User: The target is a cupin domain-containing protein from Alphaproteobacteria.

Target sequence: MQTVNLQEKFDQFDAYWTPHIVAEANGQHVRIAKLKNSFVWHKHDKEDELFIVVKGTLTVNFRDHVETVREGELLVIPRGVEHLPQSEEEVLLINITRAETTHTGDTVADVTIPLEKMKRL

Starting minibinder: GSLRLPSQEEVVANAIEIVDGSARVLGLTPDETARMFEGLLREQLGATSDPEMRARVRRRINPKIAAAKRRAAARRAAQ

Here is the predicted structure of the unmutated complex.
Amino acid sequence: MQTVNLQEKFDQFDAYWTPHIVAEANGQHVRIAKLKNSFVWHKHDKEDELFIVVKGTLTVNFRDHVETVREGELLVIPRGVEHLPQSEEEVLLINITRAETTHTGDTVADVTIPLEKMKRL
Amino acid sequence: GSLRLPSQEEVVANAIEIVDGSARVLGLTPDETARMFEGLLREQLGATSDPEMRARVRRRINPKIAAAKRRAAARRAAQ
């Protein structure tokens, strides 16, 4: 095993809304992404998501309220809960979620990258 | 102060751009691309009961699905 330097991994890509796998633990991926502007309303029926903001400020819209996640803060989004993340400026995000391994053809219910195409850094 | 919530039209426009960009950068197959757009369509139609908005959503996404399916068919024919 080797230490992962998150900033070195963030420096390897420029694309927004494109998760990259940097580690795996307890059946979960540690994914990183750069975010800016807005994503789409979406939810994950089978898994919770954990957002940890490394840099910047993330706005997470829910249908009935808004959460602001600042640098050094985290938010758990329970399965089944619709949300729309957005930001005015660049956000560096850690996203921890299940490593989905069984339903590659069934995972295209939203605009997320198919798991088998997600890059590992 | 929080950011202004994007309209459904803005959400759809942004999502199309993300899918198109991901398809090019990551080399998604035409079938994978079609499935992503089909998923987007389903989600966006489920987000509104307004018939005019549903028609607008279909007008924006259906051509992307059709184009991806045409590319998938052309690819199979060339094999």

Advisor: Every structure and change in binding described here is predicted rather than measured.

User: Would S22Q in the binder disrupt binding to the target?

Advisor: No, it greatly enhances predicted binding, and this variant becomes the incumbent, the design that further substitutions build on. S22, in the binder's first helix, only grazes target I113. Glutamine packs against I113 and hydrogen-bonds to the backbone of target W17, so its longer reach probably explains the gain.

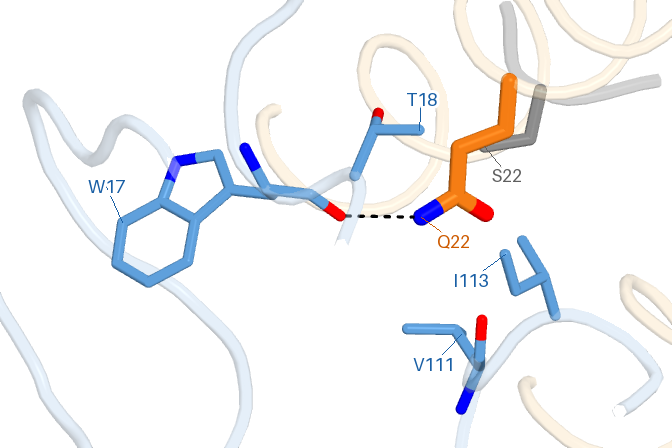
S22Q near target W17, T18 and I113, with the old side chain gray, the new one orange and target residues blue. In every panel, a dashed line is a polar contact in that particular model; a bond that most other predictions lack is treated as absent in the text.

User: Does the I18F variant show enhanced affinity over the incumbent?

Advisor: No, predicted affinity is sharply diminished. I18, in the first helix, rests against target W17 and F39. The variant has no reliable bound structure, so its contacts are unknown, but a rigid ring may be too bulky beside these aromatics.

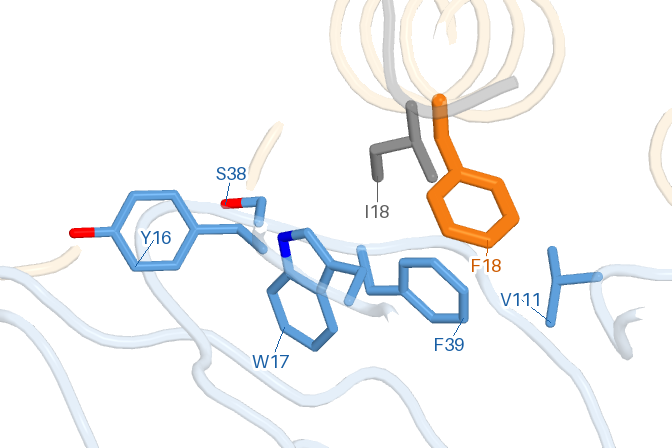
I18F with target Y16, W17 and F39.

User: Consider R4M with L26K. Does the pair raise, lower or preserve binding?

Advisor: It lowers predicted binding severely. Binder loop residue R4 makes a backbone hydrogen bond with target Q86, while L26, in the first helix, lies against target T18, I113 and K119. The variant cannot be placed with confidence. A lysine beside target K119 could be repelled, but neither substitution is tested alone.

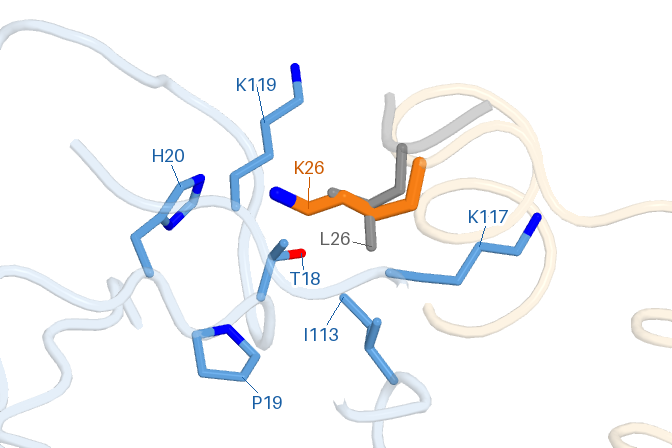
L26K with target T18, I113 and K119.

User: Do L3R and N14S compromise binding relative to the incumbent?

Advisor: Yes, they are predicted to compromise it badly. Binder loop residue L3 packs against target Q86, S87 and E88, whereas arginine only skims the surface. In the first helix, N14S gives up a hydrogen bond to target S38. Either loss could contribute.

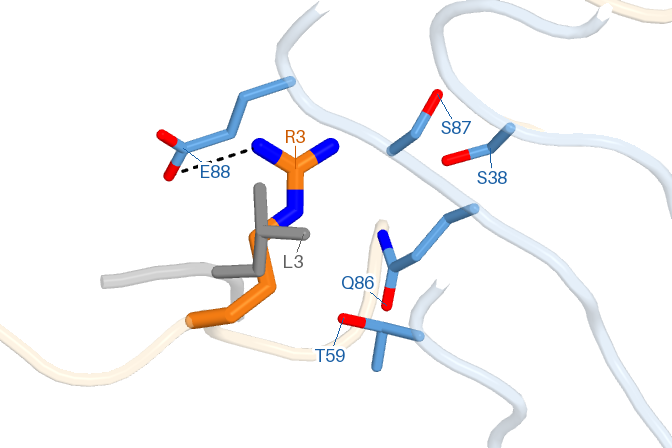
L3R with target Q86, S87 and E88.

User: Rate S2R as a modification to the binder.

Advisor: Neutral for predicted binding, most likely, so the incumbent stays. S2, in the opening loop, hardly reaches target E88, and arginine finds no lasting partner despite that nearby acid. Binder V19 also loses its packing on target V111, at no evident cost.

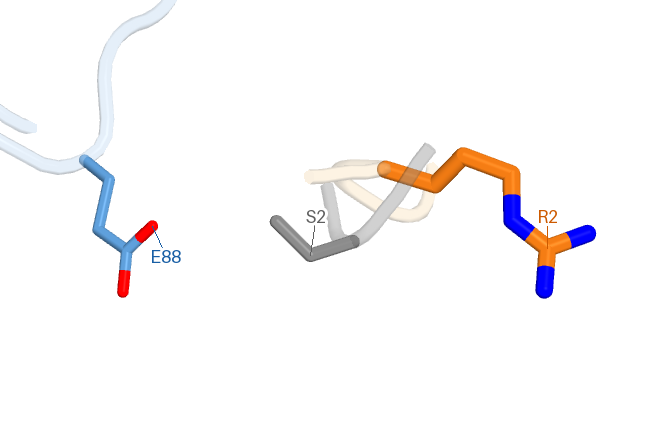
S2R with target E88.

User: Following V11A and A15M, how does the binder compare with the incumbent?

Advisor: It is expected to bind comparably, and neither substitution is kept. Both lie in the first helix. Alanine at 11 still meets target V40, while methionine at 15 turns a glancing contact into packing against target F39 and V40. That may offset losses elsewhere, including the hydrogen bond from binder N14 to target S38.

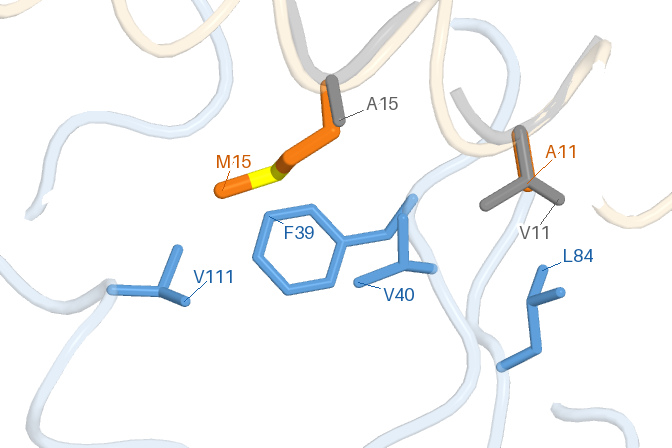
V11A and A15M with target F39, V40 and L84.

User: Would R4E with L26I disrupt binding?

Advisor: Yes, predicted binding is heavily disrupted. No dependable pose shows what becomes of binder R4's backbone bond to target Q86, or binder L26's packing against target T18, I113 and K119. Isoleucine branches nearer the backbone than leucine and might fit poorly, but the charge reversal at position 4 could equally be responsible.

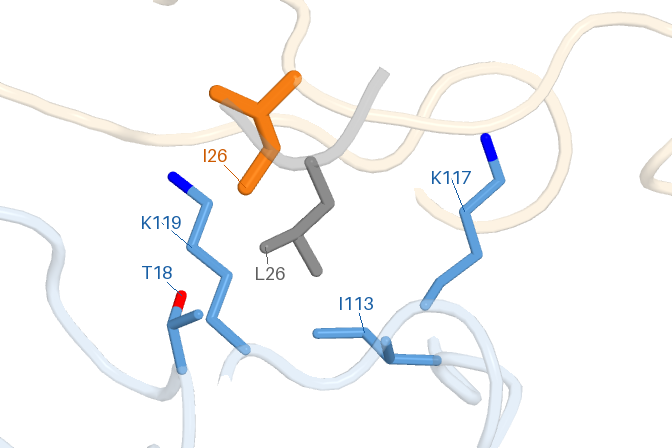
L26I with target T18, I113 and K119.

User: Does the variant with P6L and E32Q show enhanced affinity?

Advisor: No, computed affinity is greatly diminished. In the binder's loop, position 6 leaves target L84, and neighboring L5 loses target W41 and N61. In the second helix, E32Q trades a salt bridge with target K117 for a hydrogen bond to target E116. Proline's rigidity may hold the loop in place, though the two effects cannot be separated.

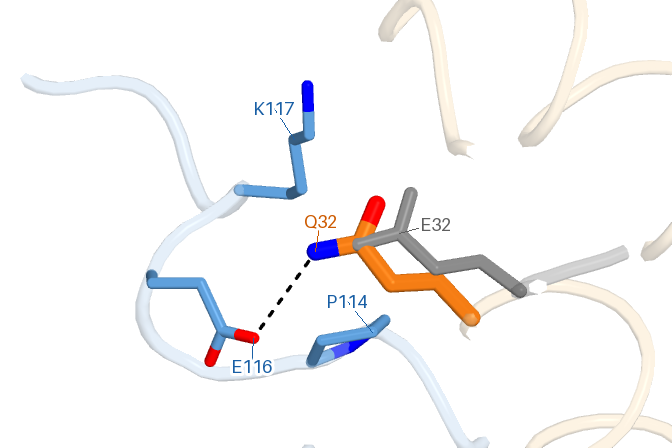
E32Q with target P114, E116 and K117.

User: Consider Q44F. Does it raise, lower or preserve binding?

Advisor: It lowers predicted binding. Either side chain at this second-helix position merely brushes target V40. Farther off, binder V19 loses target V111 and binder G27 loses its backbone hydrogen bond to target K117, but the local contacts do not explain the drop.

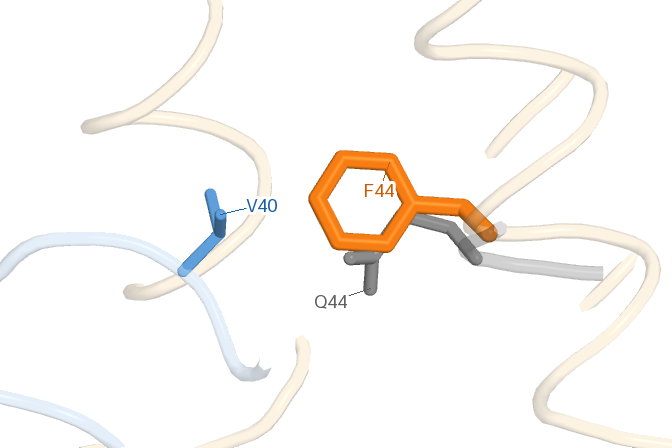
Q44F with target V40.

User: Does M36Q compromise binding relative to the incumbent?

Advisor: Yes, modelled binding is weaker. M36, in the second helix, packs against target V111, whereas glutamine hydrogen-bonds to the backbone of target T112. A polar group must shed water to make such a bond, which may not repay the lost hydrophobic contact.

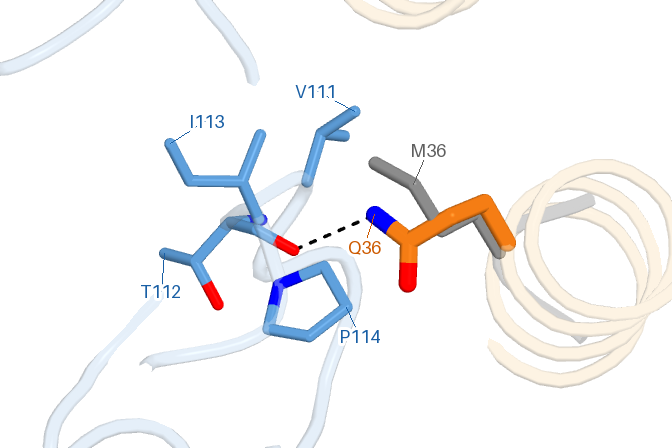
M36Q with target V111, T112 and I113.

User: How would you rate R42L?

Advisor: Harmful to predicted binding, most likely. R42, in the second helix, has only a marginal contact with target V108, and leucine has no stable one. Binder Q44 gains contacts with target V40 and W41, while binder V19 and G27 lose theirs with target V111 and K117. The binder may shift, but the cause is unclear.

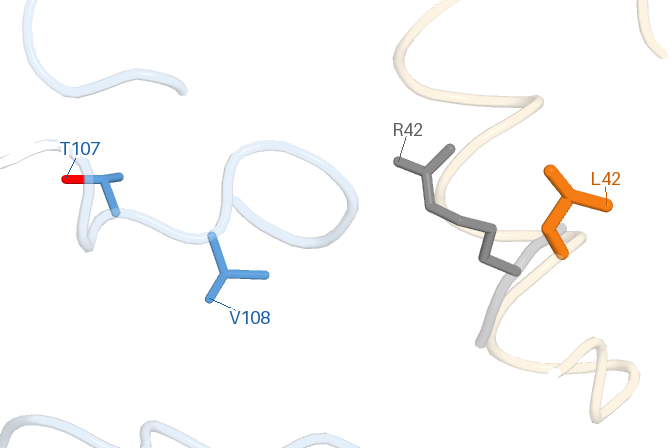
R42L with target T107 and V108.

User: Following G39F, how does the binder compare with the incumbent?

Advisor: It is predicted to bind worse. G39, in the second helix, makes no persistent contact, while phenylalanine lies against target A109, D110 and V111. Binder V19 loses target V111, but that also happens in neutral variants, so the contacts leave this result unexplained.

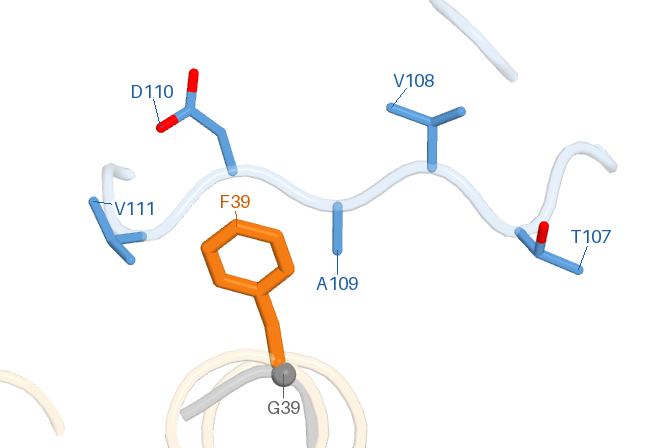
G39F with target A109, D110 and V111.

User: Would A15Q with I18V disrupt binding?

Advisor: Yes, computed binding falls steeply, and no trustworthy pose emerges. In the incumbent's first helix, A15 grazes target V40 and I18 sits against target W17 and F39. Valine may underfill that site, or glutamine may be too polar for its surroundings.

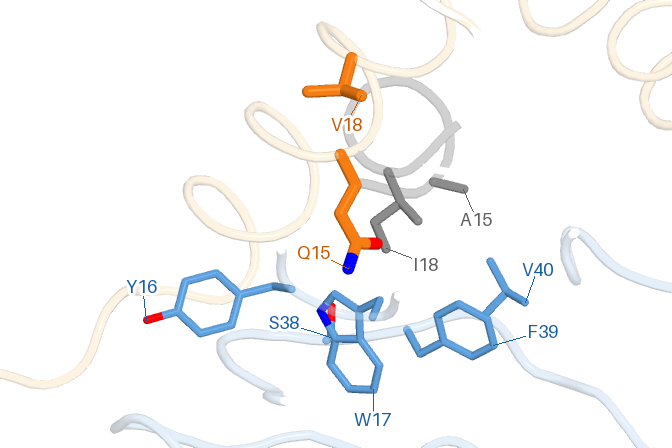
A15Q and I18V, laid onto the earlier design's pose, with target W17, F39 and V40.

User: Does the L5F variant show enhanced affinity over the incumbent?

Advisor: No, predicted affinity is much diminished. Binder loop residue L5 touches target W41 and N61, but phenylalanine keeps only N61. Both side chains are hydrophobic, so the site appears to select for leucine's size and shape.

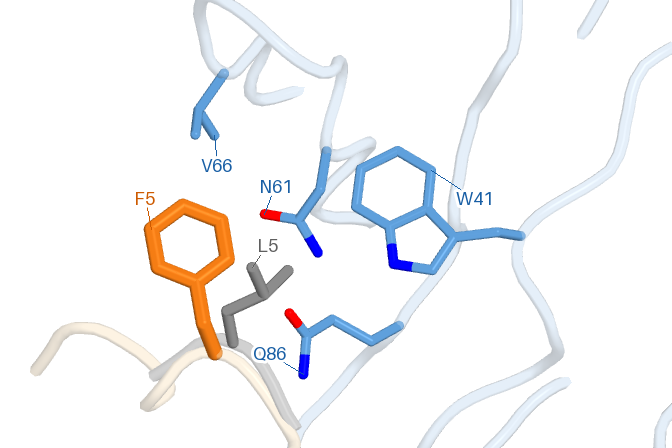
L5F with target W41 and N61.

User: Consider V25E. Does it raise, lower or preserve binding?

Advisor: It raises predicted binding and joins S22Q in the new incumbent. V25, in the first helix, packs against target A15 and makes a backbone hydrogen bond with target K119. Glutamate keeps both and adds packing against target T18 and H20, a hydrogen bond to H20 and a salt bridge with K119. A carboxylate seems well matched to this polar, basic patch.

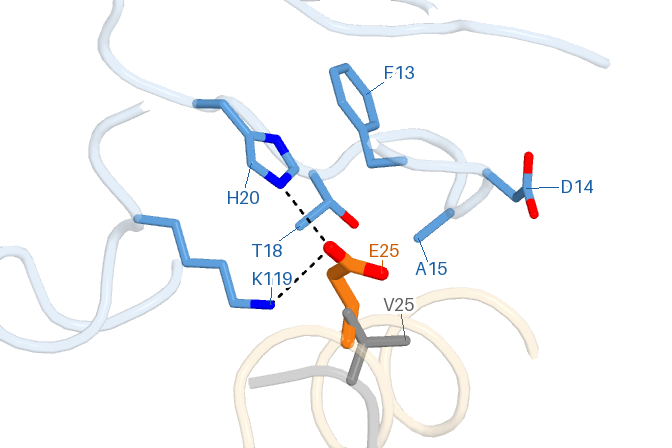
V25E with target A15, T18, H20 and K119.

User: Does N14S alone compromise binding relative to the incumbent?

Advisor: Yes, it is predicted to. Binder N14 hydrogen-bonds to target S38, and serine, probably too short, scarcely reaches it. The larger drop alongside L3R suggests that the arginine does harm of its own, although that variant lacks V25E.

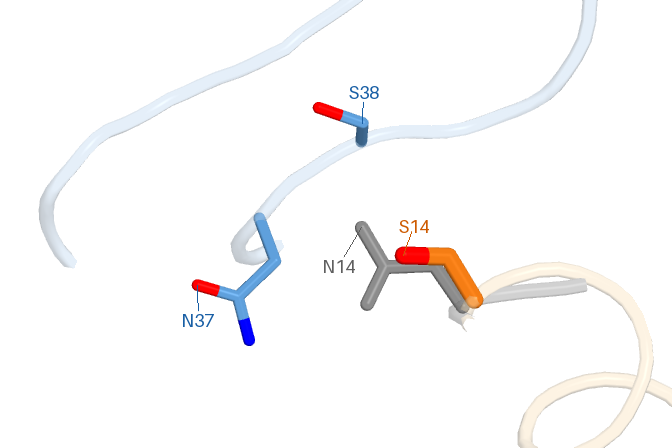
N14S with target N37 and S38.

User: Rate L3F with I18M as a modification.

Advisor: Very harmful, going by the predictions. Phenylalanine at binder position 3 keeps target E88 but exchanges Q86 and S87 for T59. Methionine at 18 still meets target W17 and F39, though its flexible chain may cost more to hold still. Neither substitution can be singled out.

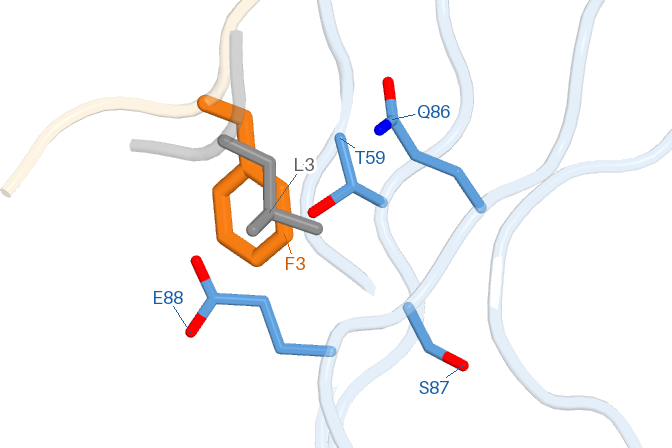
L3F with target T59, Q86, S87 and E88.

User: Following V11I and E43H, how does the binder compare with the incumbent?

Advisor: It is predicted to bind better, and both are carried forward. Isoleucine at 11 keeps target V40 and also reaches target L84. In the second helix, E43 sits against the like-charged target D110, whereas histidine packs against target V40 and V111 and hydrogen-bonds to the backbone of target W41. Fuller packing, the new bond and relief of repulsion could all contribute.

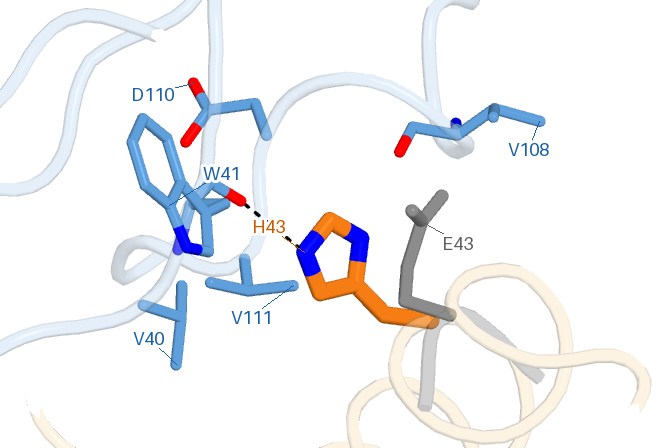
E43H with target V40, W41, D110 and V111.

User: Would E25R with L26Q disrupt binding?

Advisor: Yes, predicted binding weakens. Arginine at 25 loses the hydrogen bond to target H20 and the salt bridge with target K119, and brings positive charge near that lysine. Glutamine at 26 keeps leucine's packing partners and bonds to H20 itself. The charge reversal is a plausible cause, but the lost hydrophobicity at 26 may matter too.

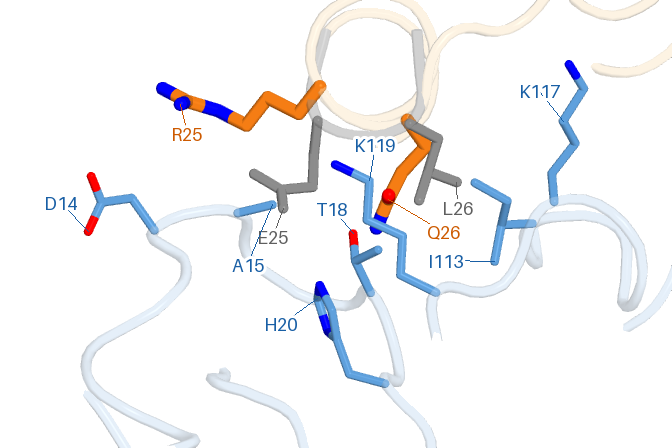
E25R and L26Q with target T18, H20, I113 and K119.

User: Which design is best overall?

Advisor: The one carrying V11I, S22Q, V25E and E43H. It is predicted to bind far better than the start, with a confidently modelled interface.

Final sequence: GSLRLPSQEEIVANAIEIVDGQARELGLTPDETARMFEGLLRHQLGATSDPEMRARVRRRINPKIAAAKRRAAARRAAQ

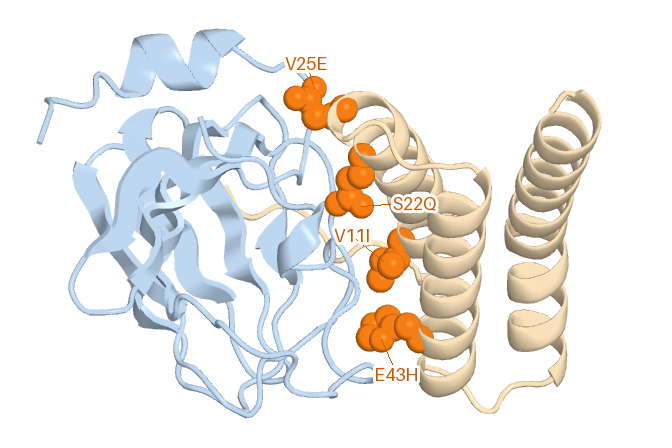
The final complex, with the target pale blue, the binder pale orange and side chains that differ from the start as orange spheres.

User: What does this target want from a binder?

Advisor: Along the binder's first helix, the predictions favor polar side chains long enough to reach their partners: Q22 for the backbone of target W17, E25 for target H20 and K119, and N14 for target S38. They also favor nonaromatic hydrophobic residues: binder L5 against target W41, I18 against target W17 and F39, and M36 along the target loop from V111 to I113. Single substitutions support each of these.

Paired substitutions give less certain support to binder L3 against target Q86 to E88, P6 and I11 against target L84, L26 against target T18 and I113, E32 beside target K117, and H43 beside target V40 and W41.

The predictions argue against phenylalanine at binder positions 5, 18, 39 and 44, serine at 14, glutamine at 36 and leucine at 42. More tentatively, they disfavor a positive charge beside target K119 or a negative one beside target D110.